Side-chain substitutions in an antibody Fv against a HypC-family chaperone

The Fv covers a largely nonpolar surface of a bacterial HypC/HybG/HupF family hydrogenase formation chaperone. This surface takes in the N-terminal segment, several strands and loops, and part of the C-terminal helix. All structures here are computed, and the binding outcomes are judged from those models rather than measured.

Target sequence: MCLGIPGQIIEITDMQNQLATVRIGGVKRQVNVACIIDDQHPIESCVGDWVLVHVGFAMNRIDQDEAAETLGILQEIAAD

Starting design: VH: DVQLQESGPSLVKPSQTLSLTCSVTGDSVTSDFWSWIRKFPGNRLEYMGYVFPKGKTFYNPSLKSRISITRDTSKNQYYLDLNSVTTEDTATYYCANGLLSYWGQGTLVTVSA VL: DIVLTQSPATLSVTPGNSVSLSCRASQSVELELHWYQQKSHESPRLLIKYAAILESGIPSRFRGRGRGTRFRLSINSVETEDFGMYFCQQTLDELPTFGGGTKLEIK

This is the structural model for those sequences.
Amino acid sequence: MCLGIPGQIIEITDMQNQLATVRIGGVKRQVNVACIIDDQHPIESCVGDWVLVHVGFAMNRIDQDEAAETLGILQEIAAD
Amino acid sequence: DVQLQESGPSLVKPSQTLSLTCSVTGDSVTSDFWSWIRKFPGNRLEYMGYVFPKGKTFYNPSLKSRISITRDTSKNQYYLDLNSVTTEDTATYYCANGLLSYWGQGTLVTVSA
Amino acid sequence: DIVLTQSPATLSVTPGNSVSLSCRASQSVELELHWYQQKSHESPRLLIKYAAILESGIPSRFRGRGRGTRFRLSINSVETEDFGMYFCQQTLDELPTFGGGTKLEIK
């Protein structure tokens, strides 16, 4: 399993510094999206993408269904 | 399985540059992010910095003016350069993958006149 | 910087007994808290990732829990190979930081 906490990009908050808000479960977090932006994926197009977040960066895009399942499991295990 | 191994000098004089190599096998230096961590006498761990798959780096602000992390994808290695060392840089230096699930064996570097 | 405070600094235990180690963060790190073991003359070894997920190959007697600012690592029925240092680490922001460690030693 690739490490990183799953989240969904919900809005771009700073185009120049490549910052976005990512929702991780019920929590919103500012995340740098520079690692997932390229000529074919401009920053505007990343809203709605599911990503793995680590050290404040969106590391890569992931499948939505797997992301939601993984996040639910992580939050449930930690609550116990 | 991923393996990491540090190499470099064990003794460096003050004001010189400490240079270390991490050799990676079992994974590509471009498929993960890769880190340098050091452990001081007294068991304090410090995250020094890392390099991302696409080459972007992050450096601990306490080291920013002195540290450089680079890599050579053809040799599957990445490097630490720490300039202008003092005796306070005496530590065991580790390379590790970004999630710290794989660590090198560590190399003790002593900074001494 | 996010400060991680580990307690106790040293924990003496007779093999077979159970222990619990604490890590407190100066601000919420959500689930991005990891635990490492380091024995003398060895590299750190990842035990638990994301507060509660056991790393592959780690015995099930290790258990993590917590979220936000308060985290615990439990070891049920401590074995002789478990003695050494234990560190927590956060990866919430771009500068990962470590706790000061807890030394687990034989009583």

Numbering is sequential along each chain, and binder residues are marked VH or VL. Each step is compared with the parent sequence, the best design up to that point.

Step 1. VL L92, in CDR-L3, grazes target R29, V55 and G56. Is L92→F an improvement or a regression for binding? Prediction: an improvement, and it is carried forward. F92 lies against target R29 and hydrogen-bonds to it through the backbone, while VL E30 loses its salt bridge to that arginine. The flat ring probably suits the arginine's long side chain.

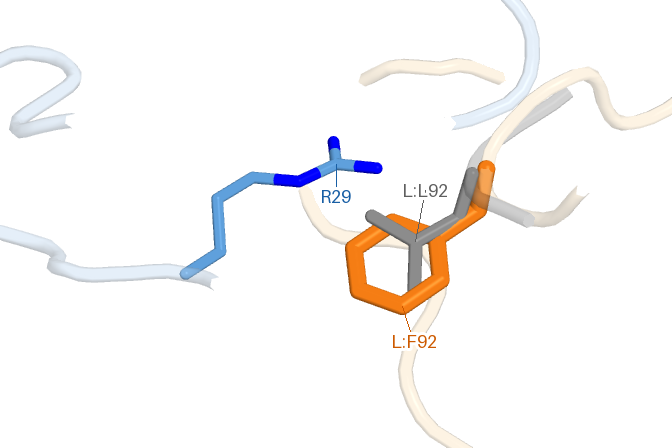
VL L92→F beside target R29, with the old side chain in gray, the new one in orange and target residues in blue. Throughout, dashed lines are the polar contacts of just the one model drawn; the text counts only contacts that most of the models share.

Step 2. VH Y50, in CDR-H2, rests on target V55. Y50→E: keep or toss? Prediction: toss; binding worsens. Glutamate hardly reaches the valine, and a charged group is probably a poor replacement for a ring covering nonpolar surface.

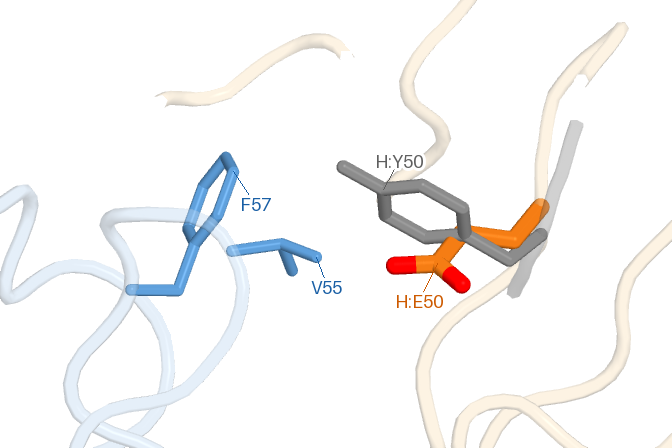
VH Y50→E with target V55 and F57.

Step 3. VL F92 has side-chain contact and a backbone hydrogen bond with target R29. Might F92→E be expected to bind more poorly? Prediction: yes, poorer binding is expected. E92 keeps both interactions and adds a salt bridge, while VL I53 loses target L74. The charge pair apparently does not make up for the ring.

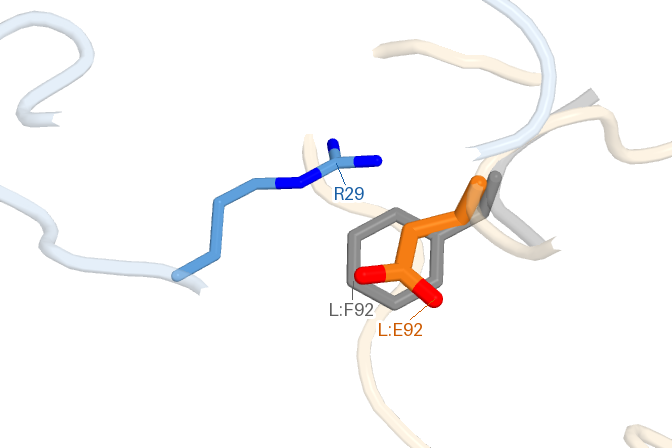
VL F92→E with target R29.

Step 4. VH K56, in CDR-H2, only brushes target A34. Is K56→F bad news for binding? Prediction: no, it is good news, and F56 joins the parent sequence. VH K54 gains contact with target C35, but F56 itself has no consistent partner, so the contacts do not readily explain the gain.

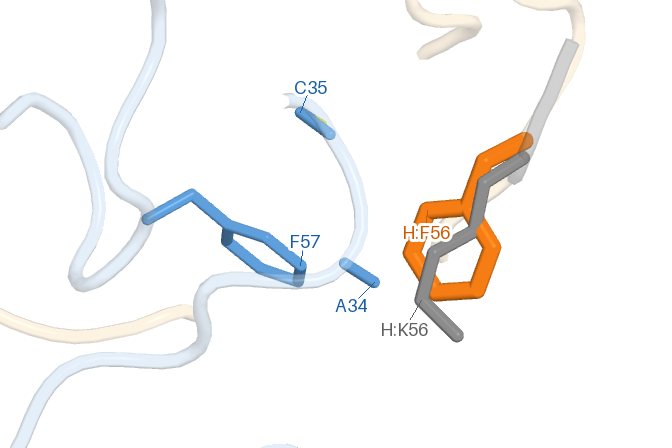
VH K56→F with target A34, C35 and F57.

Step 5. VL F92 still leans on target R29 and hydrogen-bonds to it. Does the reversion F92→L improve binding or set it back? Prediction: it sets it back. Leucine touches R29, but its backbone bonds to target G56 instead. VL E30 regains its salt bridge, and VL A52 loses target I77. In this setting the ring again seems the better partner for R29.

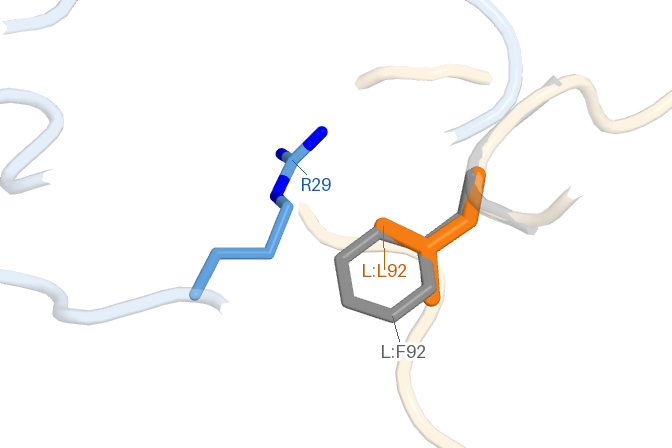
VL F92→L with target R29.

Step 6. VH L100, in CDR-H3, makes no lasting contact with the target. L100→Y: keep or toss? Prediction: either; binding is about the same, and the parent sequence stays. Tyrosine only skims target H54, probably too lightly to matter.

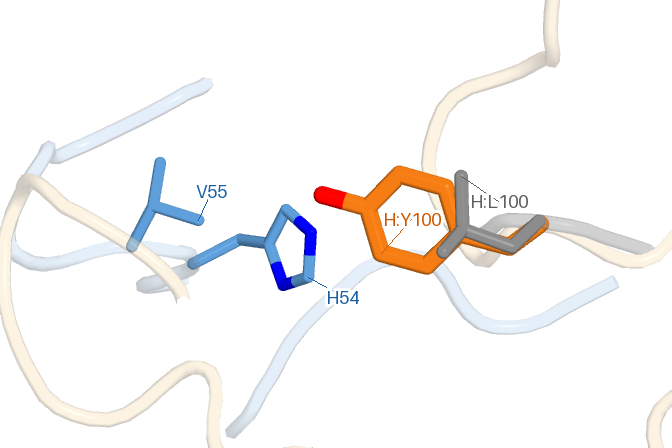
VH L100→Y with target H54 and V55.

Step 7. VL E32, in CDR-L1, touches target I5 and forms a salt bridge with target R29. Should E32→K be expected to weaken binding? Prediction: yes, greatly. The variant has no reliably modelled placement on the target, so its contacts cannot be read. Repulsion between the lysine and R29 is a plausible cause.

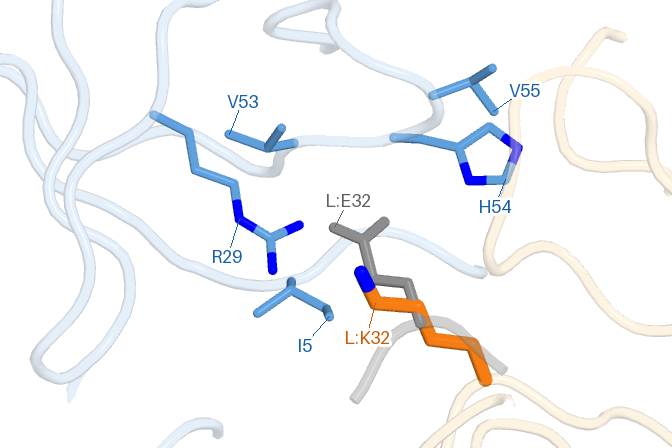
VL E32→K with target I5, R29, V53, H54 and V55.

Step 8. VL P96, in CDR-L3, lightly touches target V55. Is P96→R bad news for binding? Prediction: yes, very bad news. Arginine contacts V55 and hydrogen-bonds to its backbone, but the Fv shifts. VH F33, Y50 and F52 lose target H54, V55 and M59 respectively, though the first two pick up target F57. The long, charged side chain probably does not fit the original arrangement.

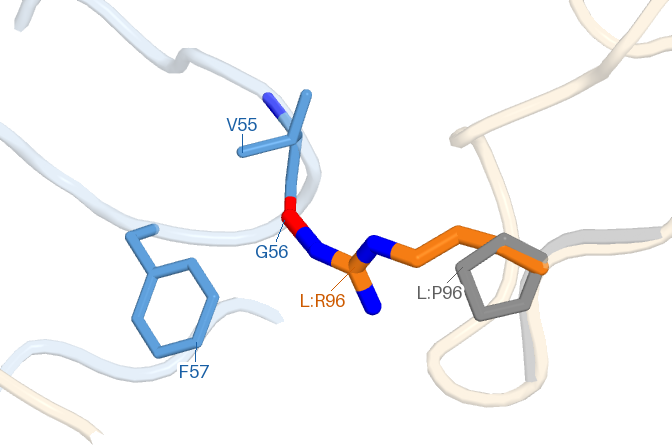
VL P96→R with target V55, G56 and F57, the old binder laid onto the new pose.

Step 9. VH L99 contacts target L3, and VL E30 contacts target V27. VL Y50, in CDR-L2, covers target L3, G4, I5 and L74 and bonds to the L3 backbone. Together, are VH L99→F, VL E30→D and VL Y50→W an improvement or a regression? Prediction: neither; binding is on par, and none is kept. F99 adds target H54, while D30 merely grazes target I24. W50 gains target C2 and H54 but gives up L74. Gains and losses may cancel, but the individual effects cannot be separated.

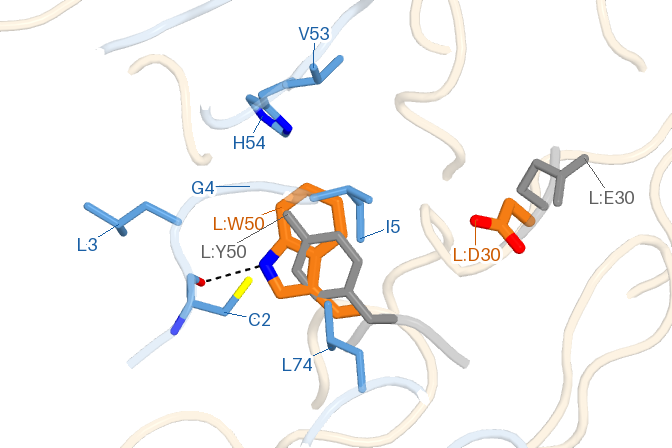
VL Y50→W and E30→D with target C2, L3, G4, I5, V53, H54 and L74.

Step 10. VL T91, in CDR-L3, sits against target H54 and shares a backbone hydrogen bond with target V55. T91→A: keep or toss? Prediction: toss; binding worsens. The backbone bond survives, but alanine touches V55 in place of H54, and VH Y50 loses V55. Threonine's larger side chain probably fills the space beside the histidine better.

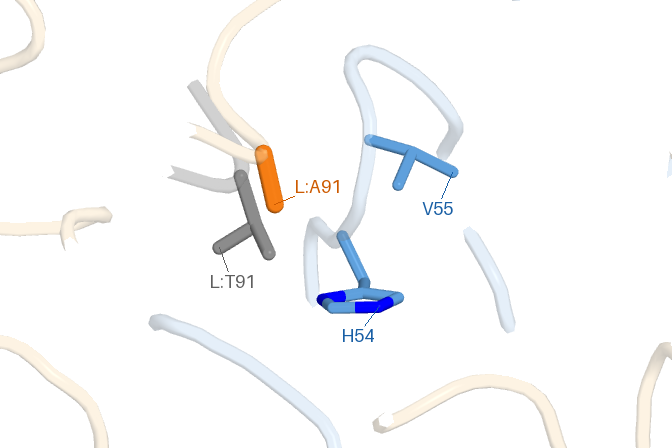
VL T91→A with target H54 and V55.

Step 11. VL E32 touches target I5 and pairs with R29, VL Y50 covers the target's N-terminal segment and L74, and VL D93 grazes target V55 and G56. Might E32→R, Y50→F and D93→S together bind more poorly? Prediction: yes, far more poorly. R32 puts a positive charge close to target R29. F50 retains its packing but loses the hydrogen bond to target L3, and S93 remains marginal. Charge repulsion is the likeliest cause given step 7, though it is not isolated here.

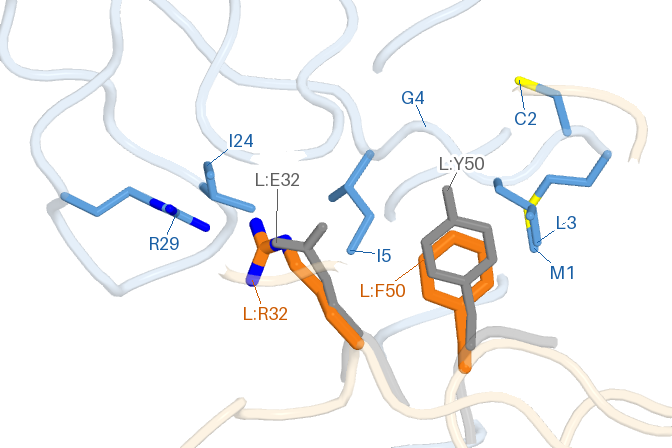
VL Y50→F and E32→R with target M1, C2, L3, G4, I5, I24 and R29.

Step 12. VL D93, in CDR-L3, has only glancing contact with target V55 and G56. Is D93→S alone bad news for binding? Prediction: neither good nor bad, so the parent sequence stands. Serine touches the same residues just as lightly, and is therefore unlikely to explain the drop in step 11.

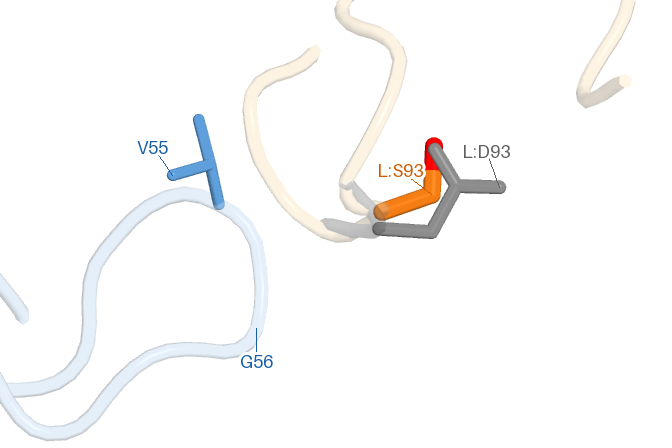
VL D93→S with target V55 and G56.

Step 13. VL E32 lies against target I5 and makes its salt bridge to target R29. Is E32→F an improvement or a regression for binding? Prediction: an improvement, and it enters the parent sequence. The salt bridge goes, but the ring settles among target I5, I24 and V53, while VL Y50 and T91 gain hydrogen bonds to target H54. Covering this hydrophobic patch seems worth more than pairing with the arginine.

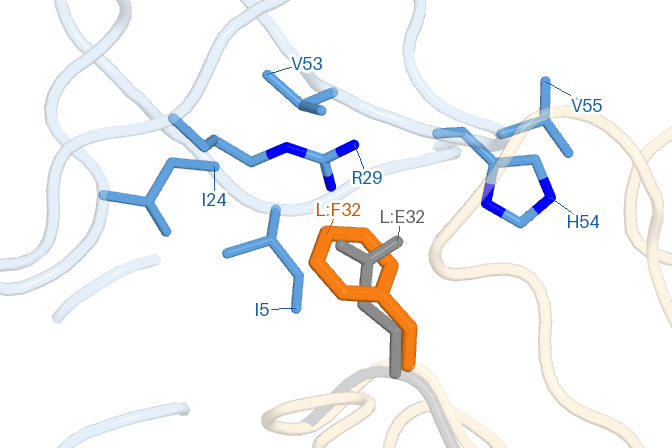
VL E32→F with target I5, I24, R29, V53, H54 and V55.

Step 14. VH P53, in CDR-H2, has no stable contact. VL L31, in CDR-L1, brushes target I5, L74 and I77, and VL F92 engages target R29 and G56. VH P53→K with VL L31→Y and F92→L: keep or toss? Prediction: keep all three; binding improves. The Fv shifts, bringing VH F33 and Y50 onto target F57. K53 meets target C35, and L92 meets target V27 and R29. Y31 lies along target I5, L74 and A78 and bonds to the Q75 backbone. A firmer hold on the helix may help, but no single substitution can take the credit, and F92→L alone was unfavorable in step 5.

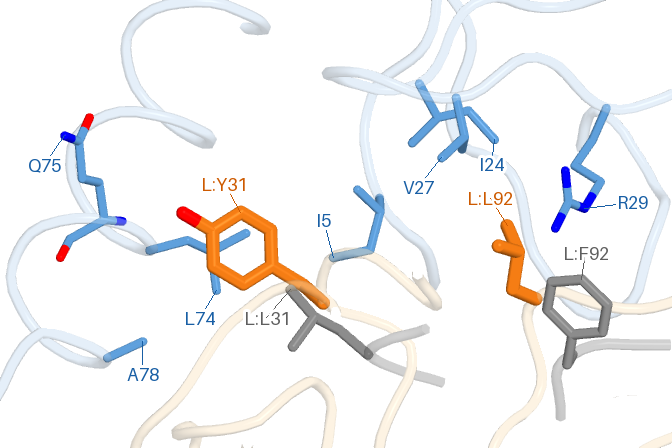
VL L31→Y and F92→L with target I5, I24, V27, R29, L74, Q75 and A78.

Step 15. VL Y31 spans target I5, L74 and A78, with a hydrogen bond to the Q75 backbone. Might Y31→Q be expected to bind more poorly? Prediction: yes, much more poorly. Glutamine retains L74 and A78 and bonds to the L74 backbone, but loses I5. VL A52, R63 and R65 also lose contacts with target A78, A79 and D80. The aromatic ring probably helps seat VL against the helix end.

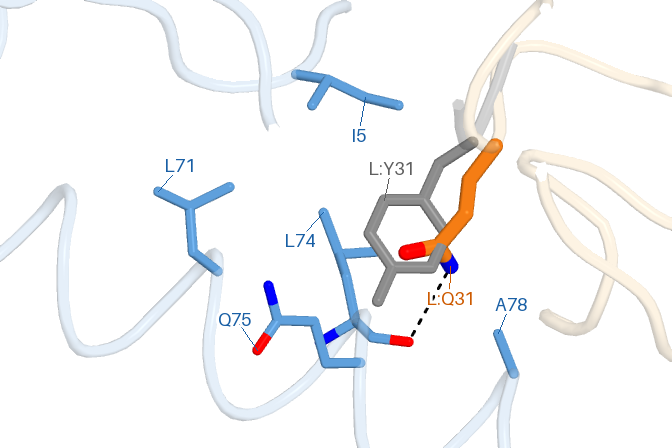
VL Y31→Q with target I5, L71, L74, Q75 and A78.

The best design comes from step 14. It differs from the start by VH P53→K and K56→F and by VL L31→Y and E32→F, with VL 92 back at leucine. It is predicted to bind far better than the start, and its interface is modelled with confidence.

Final design: VH: DVQLQESGPSLVKPSQTLSLTCSVTGDSVTSDFWSWIRKFPGNRLEYMGYVFKKGFTFYNPSLKSRISITRDTSKNQYYLDLNSVTTEDTATYYCANGLLSYWGQGTLVTVSA VL: DIVLTQSPATLSVTPGNSVSLSCRASQSVEYFLHWYQQKSHESPRLLIKYAAILESGIPSRFRGRGRGTRFRLSINSVETEDFGMYFCQQTLDELPTFGGGTKLEIK

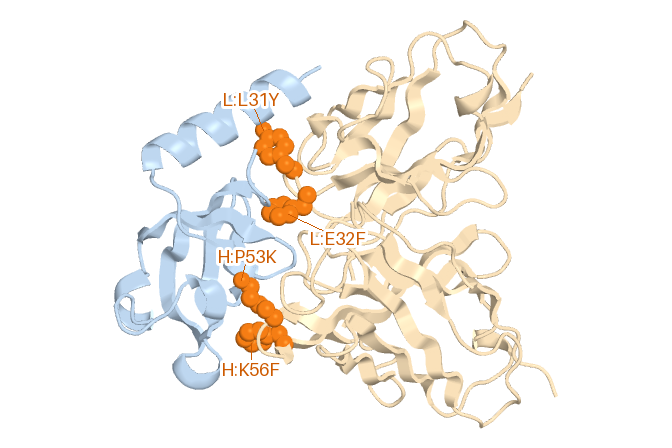
The whole final complex, with the target in pale blue, the binder in pale orange and side chains that differ from the start as orange spheres.

Against this target, the predictions favor aromatic side chains over nonpolar surface. They favor tyrosine at VL 31, reaching from target I5 to the C-terminal helix, and phenylalanine at VL 32, against target I5, I24 and V53. VH F33, Y50, F52 and F56 together cover the region around target C35, V55, F57 and M59. Threonine is preferred to alanine at VL 91, beside target H54. At VL 92, phenylalanine leads among single substitutions, although the final combination accommodates leucine. VH 100 and VL 93 seem tolerant of the changes tried.

The predictions disfavor a positive charge at VL 32 near target R29, arginine in place of VL P96, and glutamate or glutamine in place of the rings at VH 50, VL 92 and VL 31. A salt bridge to target R29 appears dispensable, and a poor trade for good aromatic packing.